Scientist: The residue that stands out at this site is a target arginine, held by both chains of an antibody Fv. The target is an Ig-like domain-containing protein from Epibacterium ulvae, or possibly one domain of it.

Target sequence: MKKLFLATVLVISSVAAAQSETYRCKFHDPGRYNTIPKEVLVKVAPNNAGAEVVDPILLSERQAPKAARFVDNNSKLLRVRWRVDGATFRGGAKSDMDFSMVYRKARNRASITLTIANFDNTDSGTGHCVLE

Starting Fv: VH: QVQLQQSGPEDVKPGASVKISCKASGYDFTKDFSVINWVKQSPGKGLEWLAHIVSFIMKEYNPSLKSRATLTVDKSSSTVYLELRSLTSEDSSVYYCARNAFIKGSSIMAYWGQGTTVTVSS VL: DIVMTQTPSSLPVSLGDQASISCRSSQSMNGLLEFNPVEWYLQKPGQSPKLLIYKNSKRFSGVPDRFSGSGSGTDFTLKISRVEAEDLGIYYCFQASYGSFTFGAGTKLELK

The two are predicted to dock like this:
């Protein structure tokens, strides 16, 4: 008789991947147009495989966490970009909000910028992050 | 299958505190983003959103709570707690927890606990 | 900040009637953003609230097509094309403006 197959056990134990990291970033200033979120959660997959973002604007727009359109996480910085699609503006206009954040780890300083599609306006803020 | 189980009824005196719980099963709050809300319903009155916690980390409270509420968590049991302090008869209510579902890009309160009745009486 | 004014407070119907429930939001005074995706919930007697409609007009899974939502700006409507017995209960509108999450006061759908 052959032997028992332990392939299922090997599949269970074979994943020794690095864990995802969650950054909580707080920003001190709501910006000129009150569009900079007070707080953002960024969950980064191992090896820059991707990131997801949730912020109070997404929650108010009743949108799910957003896959980052760009992520770069290394020993010096975390850079992430995400979009709030079709956000509702005063007067009922809809436009996309494009966020770009850079967290500089050595100085614990984050900066965030907002570009709004079809608007000339930008907004920005600074803050800090904690690795959770 | 997501299920939210809340703690049992509480009978308390004015000025006391209560801590009610919401435990998730069929879902691991530590692995994915989660949004857990607390919603109050007074007798004969409507619903009032009280607070939420995102992934056991990011908390927001309704100002009507006047800093009397604290959200805490036990990650190992996937449980969120709402503590209410300095209770009055106006706090006598049914308290619901609700988890957001993420469906087709939307984030909506789709899963509700059974409710916890808190009675504040002298 | 945001008030959701819901009318009527009570809506007596006969089974098979069309029902219409209105919700009006106050305006936000903060900045450029104006959050207005309205949700509708039903609470049947002795039960927890259940989601019916989200993003003004989208039916949640399992919600019959006799339910429809519409609206824009500050005025939103839930319609039931033919009321059935399981539709009786209290209906709430809900909005999630930045920094303000509020329900309407409710509309009781009940038999005449």
């Amino acid at each position: 008789m052959k032997k028992l197959f332990l392939a299922t056990v090997l599949v269970i134990s074979s994943v020794a991947a690095a864990q995802s990291e969650t950054y909580r970033c707080k920003f001190h200033d709501p910006g000129r147009y009150n569009t900079i979120p007070k707080e953002v959660l960024v969950k980064v997959a191992p090896n820059n495989a991707g990131a997801e973002v949730v912020d109070p604007i997404l929650l108010s727009e009743r949108q799910a966490p957003k896959a980052a359109r760009f992520v770069d996480n290394n020993s010096k910085l975390l850079r992430v970009r995400w979009r709030v699609d079709g956000a509702t503006f005063r007067g009922g206009a809809k436009s996309d909000m494009d966020f770009s954040m850079v967290y500089r780890k050595a100085r614990n300083r984050a900066s965030i910028t907002l570009t709004i599609a079809n608007f000339d306006n930008t907004d920005s803020g600074t803050g800090h992050c904690v690795l959770e | 299958q997501v299920q939210l189980q809340q703690s049992g009824p509480e009978d308390v005196k004015p000025g006391a505190s209560v801590k009610i719980s919401c435990k998730a099963s069929g879902y691991d709050f530590t692995k994915d983003f989660s949004v857990i809300n607390w919603v109050k319903q007074s007798p004969g009155k409507g619903l009032e959103w009280l607070a939420h916690i995102v992934s056991f980390i990011m908390k927001e409270y309704n100002p009507s709570l006047k800093s009397r509420a604290t959200l805490t968590v036990d990650k190992s049991s996937s449980t969120v707690y709402l503590e209410l302090r300095s209770l009055t008869s106006e706090d006598s209510s049914v308290y619901y927890c609700a988890r957001n579902a993420f469906i087709k890009g939307s984030s909506i309160m789709a899963y509700w606990g059974q409710g916890t009745t808190v009675t504040v009486s002298s | 900040d945001i008030v959701m004014t819901q009318t009527p407070s009570s809506l007596p119907v006969s089974l098979g009637d069309q029902a219409s429930i209105s919700c009006r939001s106050s305006q936000s005074m903060n900045g450029l953003l104006e959050f207005n995706p309205v949700e509708w919930y039903l609470q049947k007697p002795g039960q927890s609230p259940k989601l019916l409609i989200y993003k003004n007009s989208k039916r949640f899974s399992g919600v019959p097509d006799r339910f429809s939502g519409s609206g824009s700006g500050t005025d939103f409507t839930l319609k039931i094309s033919r009321v059935e017995a399981e539709d009786l209960g209290i209906y709430y509108c809900f909005q999630a403006s930045y920094g303000s999450f509020t329900f309407g006061a409710g509309t009781k759908l009940e038999l005449k």

Colleague: That arginine is R62, numbering sequentially along each chain, with HC for the binder's heavy chain and LC for its light. All structures and binding changes here are predictions, not measurements.

Scientist: In the first round, how would binding shift with LC E34V? This CDR-L1 glutamate lies against target F89 and R90, hydrogen-bonds to the G91 backbone, and pairs backbones with T88.

Colleague: It would probably not shift, so the starting design remains the current lead. Valine loses the G91 bond but keeps the rest, suggesting the carboxylate is dispensable.

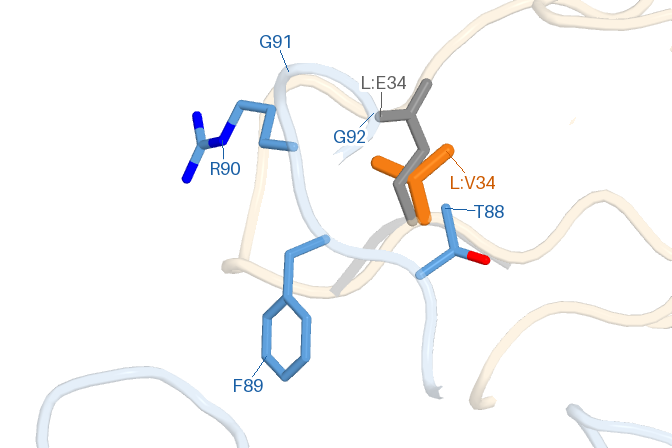
LC E34V beside target T88 to G92, with the old side chain gray, the new one orange and target residues blue. Each close-up shows one of several predicted models, with close polar atoms joined by dashes; some don't hold up in repeat predictions, and the text doesn't count them.

Scientist: LC A96, in CDR-L3, rests against target S60 and R62. Is A96E predicted to bind more tightly than the current lead?

Colleague: No, far less tightly by prediction, and no reliable bound structure emerges. An acid near arginine sounds attractive, but there may be no room to bury a larger, charged side chain.

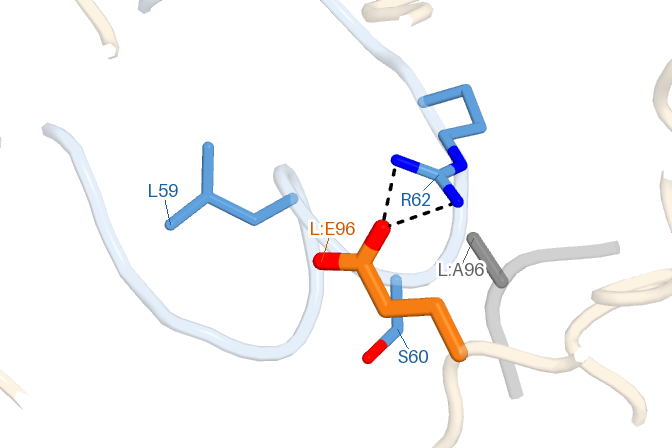
LC A96E with target L59, S60 and R62.

Scientist: Next come HC K31D, LC L32I and LC F101Y. K31's backbone bonds to target K43. L32 touches target Y33 and F89 and pairs backbones with R90, while F101 grazes target S60 and R62. True or false: these weaken predicted binding.

Colleague: True, predicted binding is far weaker. The model cannot place this binder confidently, and this round alone cannot say which mutation is responsible.

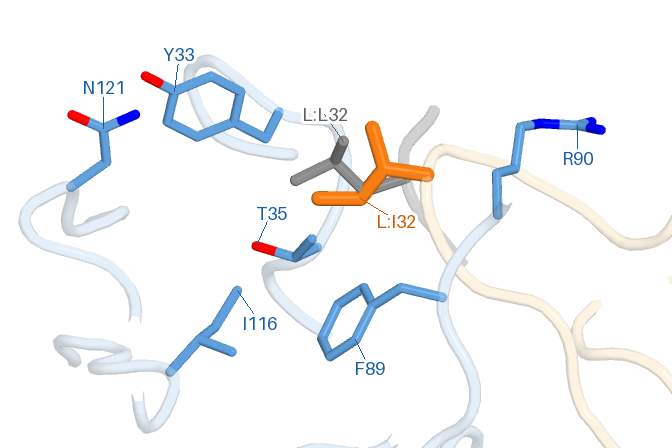
LC L32I among target Y33, T35, F89 and R90.

Scientist: HC S107, in CDR-H3, touches target R62 and Q63 and pairs backbones with R62. LC A96 meets target S60 and R62, and LC S97 brushes S60. Are HC S107N, LC A96V and LC S97E together beneficial, detrimental or neutral?

Colleague: Strongly detrimental in the prediction, with no dependable complex. All three add bulk around target S60 to Q63, so crowding is plausible, though none is singled out.

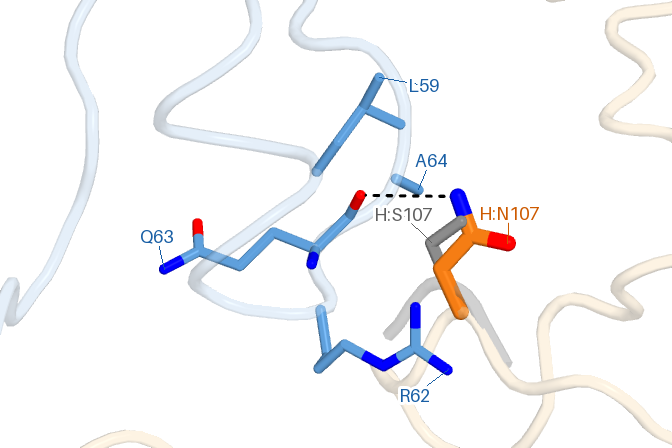
HC S107N near target L59, R62, Q63 and A64.

Scientist: Going by predicted affinity, is HC K31D alone worth synthesizing? That CDR-H1 lysine has just its backbone bond to target K43.

Colleague: No, it is predicted to bind far worse, again without a credible placement. It could account for the earlier loss with LC L32I and F101Y. The contacts don't explain why, since aspartate can make the same backbone bond.

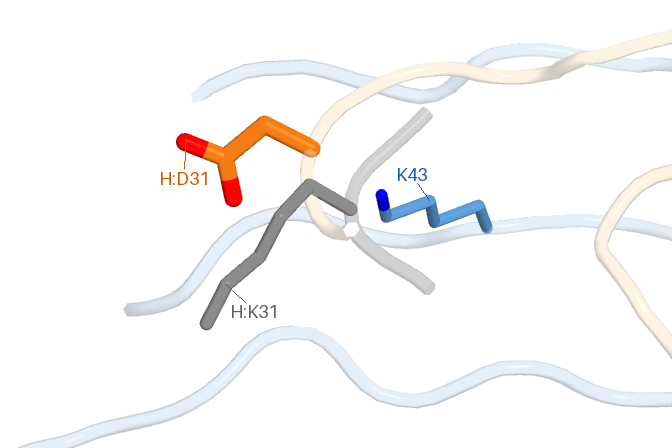
HC K31D next to target K43.

Scientist: LC P37, in CDR-L1, leans on target R62. Does P37I compromise modelled binding?

Colleague: No, it is a predicted improvement and becomes the current lead. Isoleucine touches target E61 as well as R62, probably covering more of their nonpolar stems. HC K31's bond to target K43 disappears, so that bond seems inessential.

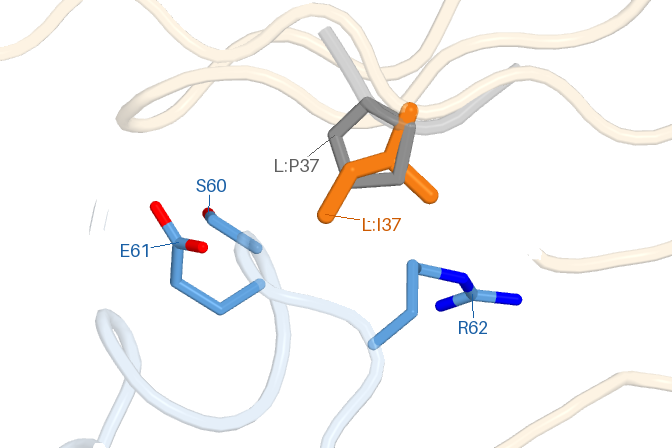
LC P37I against target S60, E61 and R62.

Scientist: How would binding shift with HC T30W, HC S107W and LC A96S? T30 skims target S20 and K43, S107 bonds to target R62 and touches Q63, and A96 sits against target S60 and R62.

Colleague: It is expected to weaken greatly, and the binding geometry becomes uncertain. Tryptophan may overfill the space by target R62, or serine may bury an unpaired hydroxyl, but the effects cannot be separated.

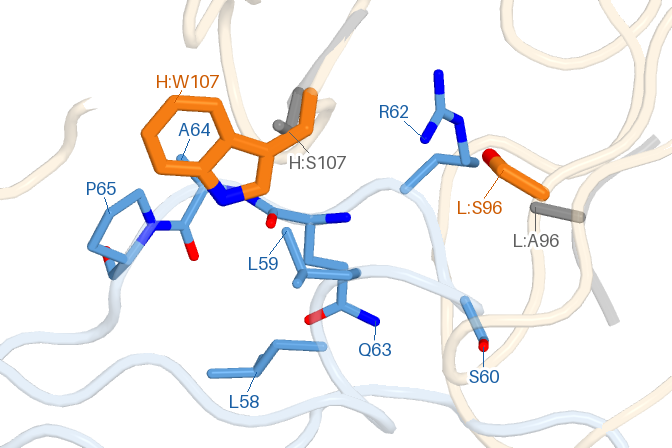
HC S107W and LC A96S, laid onto the earlier design's pose, beside target L58 to P65.

Scientist: HC F33, in CDR-H1, nestles among target L41, K43, E52, V53, V54 and P65. Is F33Y predicted to bind more tightly?

Colleague: No, it is expected to bind far less tightly. Tyrosine keeps only target V54 and P65, and HC V35 loses target L59. The snug, largely nonpolar pocket apparently cannot accommodate the hydroxyl.

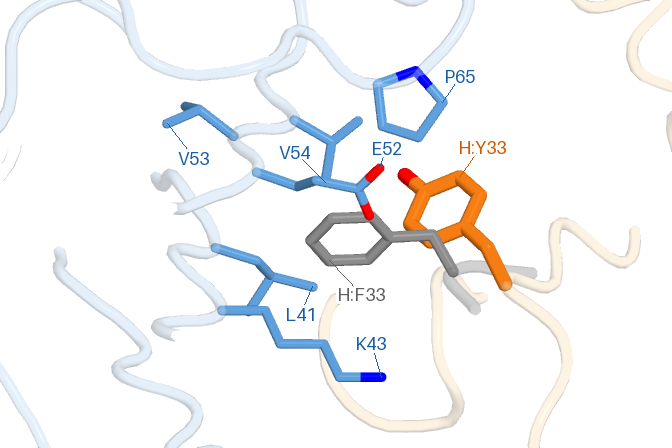
HC F33Y with target L41, K43, E52, V53, V54 and P65.

Scientist: Now HC S106M, LC L32A and LC E34Q. S106 grazes target R62 to A64. L32 contacts target Y33, F89 and N121, and pairs backbones with R90, as E34 does with target T88. True or false: computed binding weakens.

Colleague: True, in the model it does. Methionine reaches target R62, glutamine bonds to the target's G91 and G92 backbone, and other hydrogen bonds come and go. Alanine adds a backbone bond to target Y33 but gives up packing against Y33 and N121. That lost nonpolar surface may outweigh the gains.

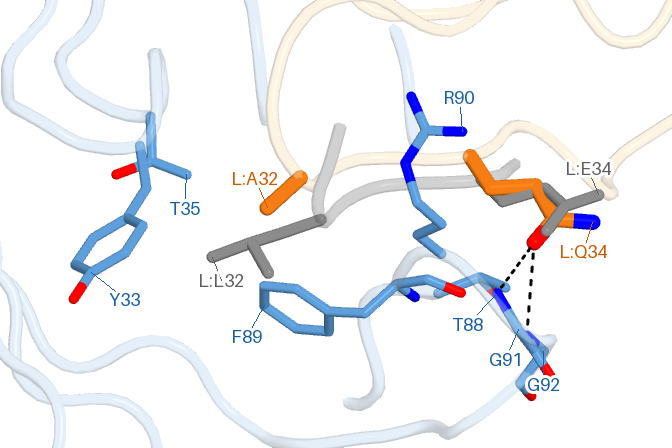
LC E34Q and L32A near target Y33, T35 and T88 to G92.

Scientist: Which label fits HC S107G, LC Y98E and LC F101M? S107 holds target R62 and Q63. In CDR-L3, Y98 now only brushes target N34 and S60, and F101 skims target L59, S60 and R62.

Colleague: Detrimental, by a large predicted margin. Glycine keeps the R62 bonds but loses Q63, glutamate makes a backbone bond to S60, and methionine finds no lasting contact. HC F33 also slips off target L41 and V53, and HC V35 off L59, so the whole interface may loosen.

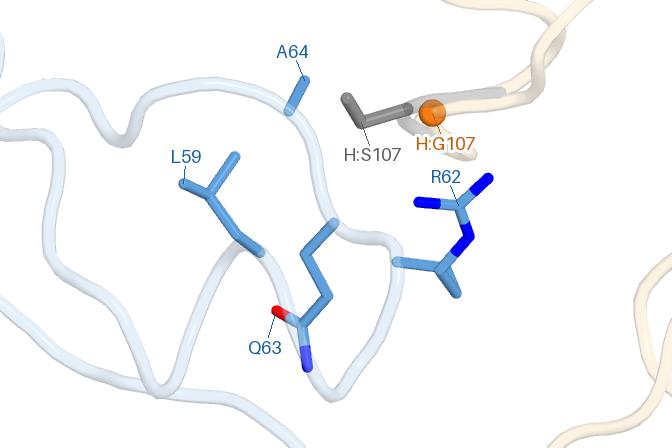
HC S107G with target L59, R62, Q63 and A64.

Scientist: HC F29, in CDR-H1, hardly reaches target K43. Is F29W worth synthesizing?

Colleague: Probably not; predicted binding looks unchanged, and the current lead stays. Tryptophan makes no persistent target contact, so the position seems peripheral. HC V35 loses target L59 and LC M29 its bond to target R90, at no evident cost.

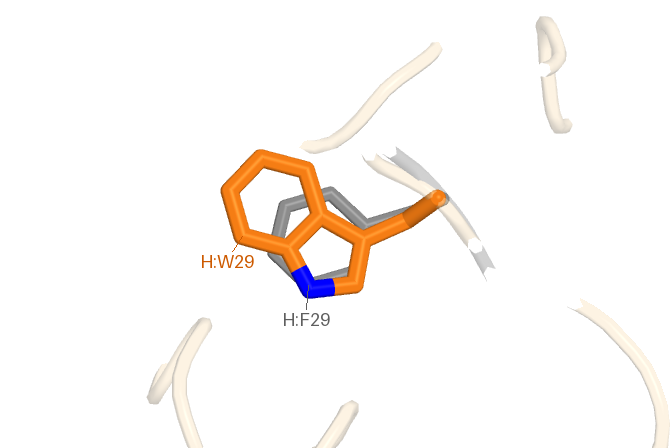
HC F29W, with no target residue close enough to draw.

Scientist: HC F102, in CDR-H3, covers target A64 and P65. Is F102I expected to compromise binding?

Colleague: Yes, the prediction is worse. Isoleucine keeps A64 but loses P65, while HC S107's hold on target R62 and Q63 thins and HC V35 leaves L59. A flat aromatic ring probably fits against proline better than a branched chain does.

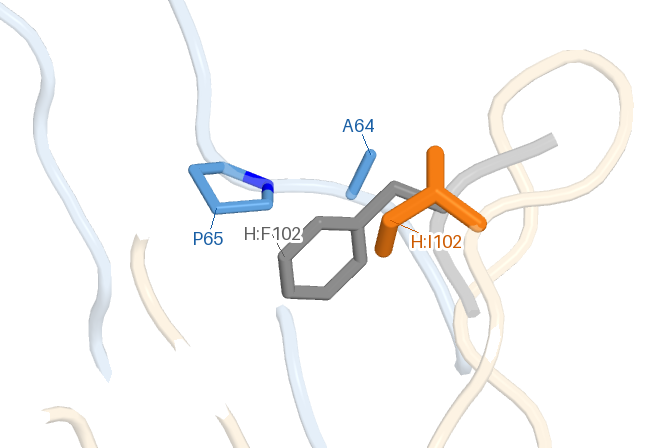
HC F102I beside target A64 and P65.

Scientist: How would binding shift with LC L32I, Y98L and F101Y? L32 contacts target Y33, F89, R90 and N121. Y98 is only lightly against target N34 and S60, and F101 against L59, S60 and R62.

Colleague: It is predicted to strengthen, and this becomes the current lead. Isoleucine trades target N121 for T35 and adds a backbone bond to Y33. Leucine settles onto target P56, I57 and S60, while the new tyrosine makes only glancing contact. Better nonpolar fit is the likely reason, though no mutation earns sole credit.

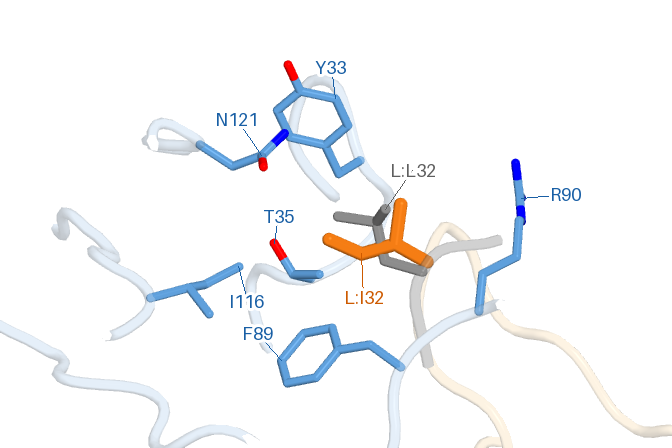
LC L32I amid target Y33, T35, F89, R90 and N121.

Scientist: HC G105 pairs backbones with target A64, LC E39 forms a salt bridge with target R62, and LC Y101 skims target P56, L59, S60 and R62. Is a variant with HC G105Y, LC E39R and LC Y101K expected to bind more tightly?

Colleague: No, computed binding is far weaker, with no trustworthy arrangement. The mutations remove R62's acidic partner and put positive charges nearby, which probably repel it. Replacing glycine may also distort CDR-H3.

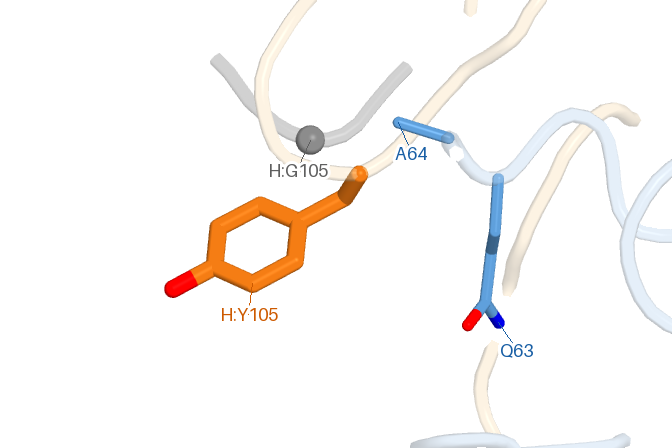
HC G105Y, laid onto the earlier design's pose, near target Q63 and A64.

Scientist: Take HC G105L, HC S106V and LC G31L. G105 has its bond to target A64, S106 grazes target R62 to A64, and G31's backbone bonds to target R90. True or false: these weaken modelled binding.

Colleague: True, the predicted loss is large, and no convincing complex forms. Both glycines bind through their backbones and may need shapes that leucine resists, though neither is tested alone.

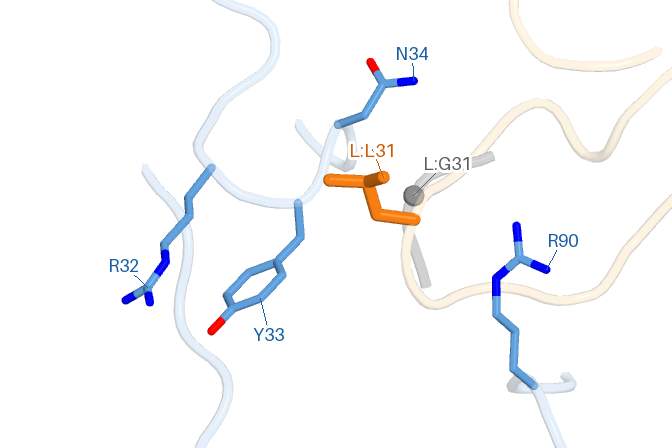
LC G31L with target R32, Y33, N34 and R90.

Scientist: What label goes to HC D32S, LC N30E and LC E34V? D32 brushes target K43, N30 hydrogen-bonds to target N34, and E34 touches target T88 and pairs backbones with it.

Colleague: Beneficial in the prediction, giving a new current lead. Serine lightly meets target K43 and E52, and glutamate target N34 and R90. Valine keeps T88 and adds F89 and R90. HC V35 regains target L59, while LC M29 stops packing against R90. Removing an acid near E52 and adding one near R90 may help. E34V alone was neutral in the starting design, so the gain may come from its companions or the changed context.

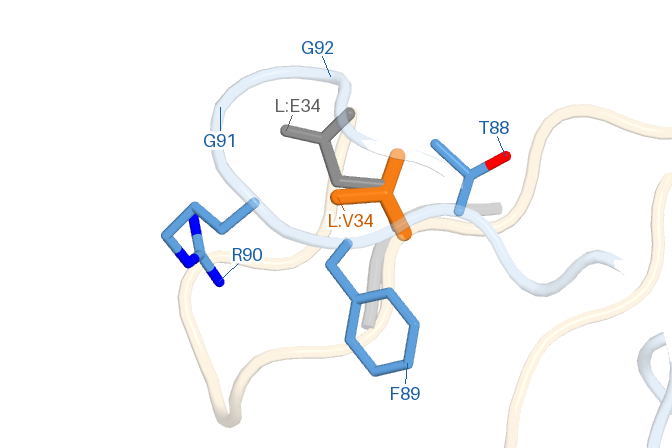
LC E34V alongside target T88, F89, R90, G91 and G92.

Scientist: Which design comes out best overall?

Colleague: That last one, carrying HC D32S and LC N30E, L32I, E34V, P37I, Y98L and F101Y. It is predicted to bind far better than the start, with a confidently modelled interface.

Final Fv: VH: QVQLQQSGPEDVKPGASVKISCKASGYDFTKSFSVINWVKQSPGKGLEWLAHIVSFIMKEYNPSLKSRATLTVDKSSSTVYLELRSLTSEDSSVYYCARNAFIKGSSIMAYWGQGTTVTVSS VL: DIVMTQTPSSLPVSLGDQASISCRSSQSMEGILVFNIVEWYLQKPGQSPKLLIYKNSKRFSGVPDRFSGSGSGTDFTLKISRVEAEDLGIYYCFQASLGSYTFGAGTKLELK

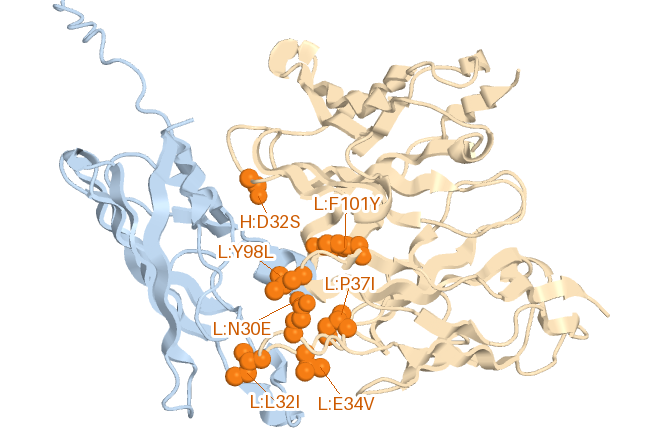
The whole final complex, with the target pale blue, the binder pale orange and side chains that differ from the start as orange spheres.

Scientist: So what does this target want from a binder?

Colleague: The predictions favor phenylalanine at HC 33, in the pocket by target L41 and V54, and at HC 102, against target P65. Around target R62 they favor the LC E39 salt bridge, isoleucine at LC 37, alanine at LC 96 and serine at HC 107. Branched nonpolar side chains appear to suit LC 32, by target F89, and LC 98, by target P56 and I57. LC 34 accepts glutamate or valine, keeping its backbone bond to target T88.

They disfavor a hydroxyl on HC F33, glutamate at LC 96 and aspartate at HC 31. Less certainly, since the evidence comes from combined mutations, they argue against positive charge near target R62 and against replacing the glycines at HC 105 and LC 31.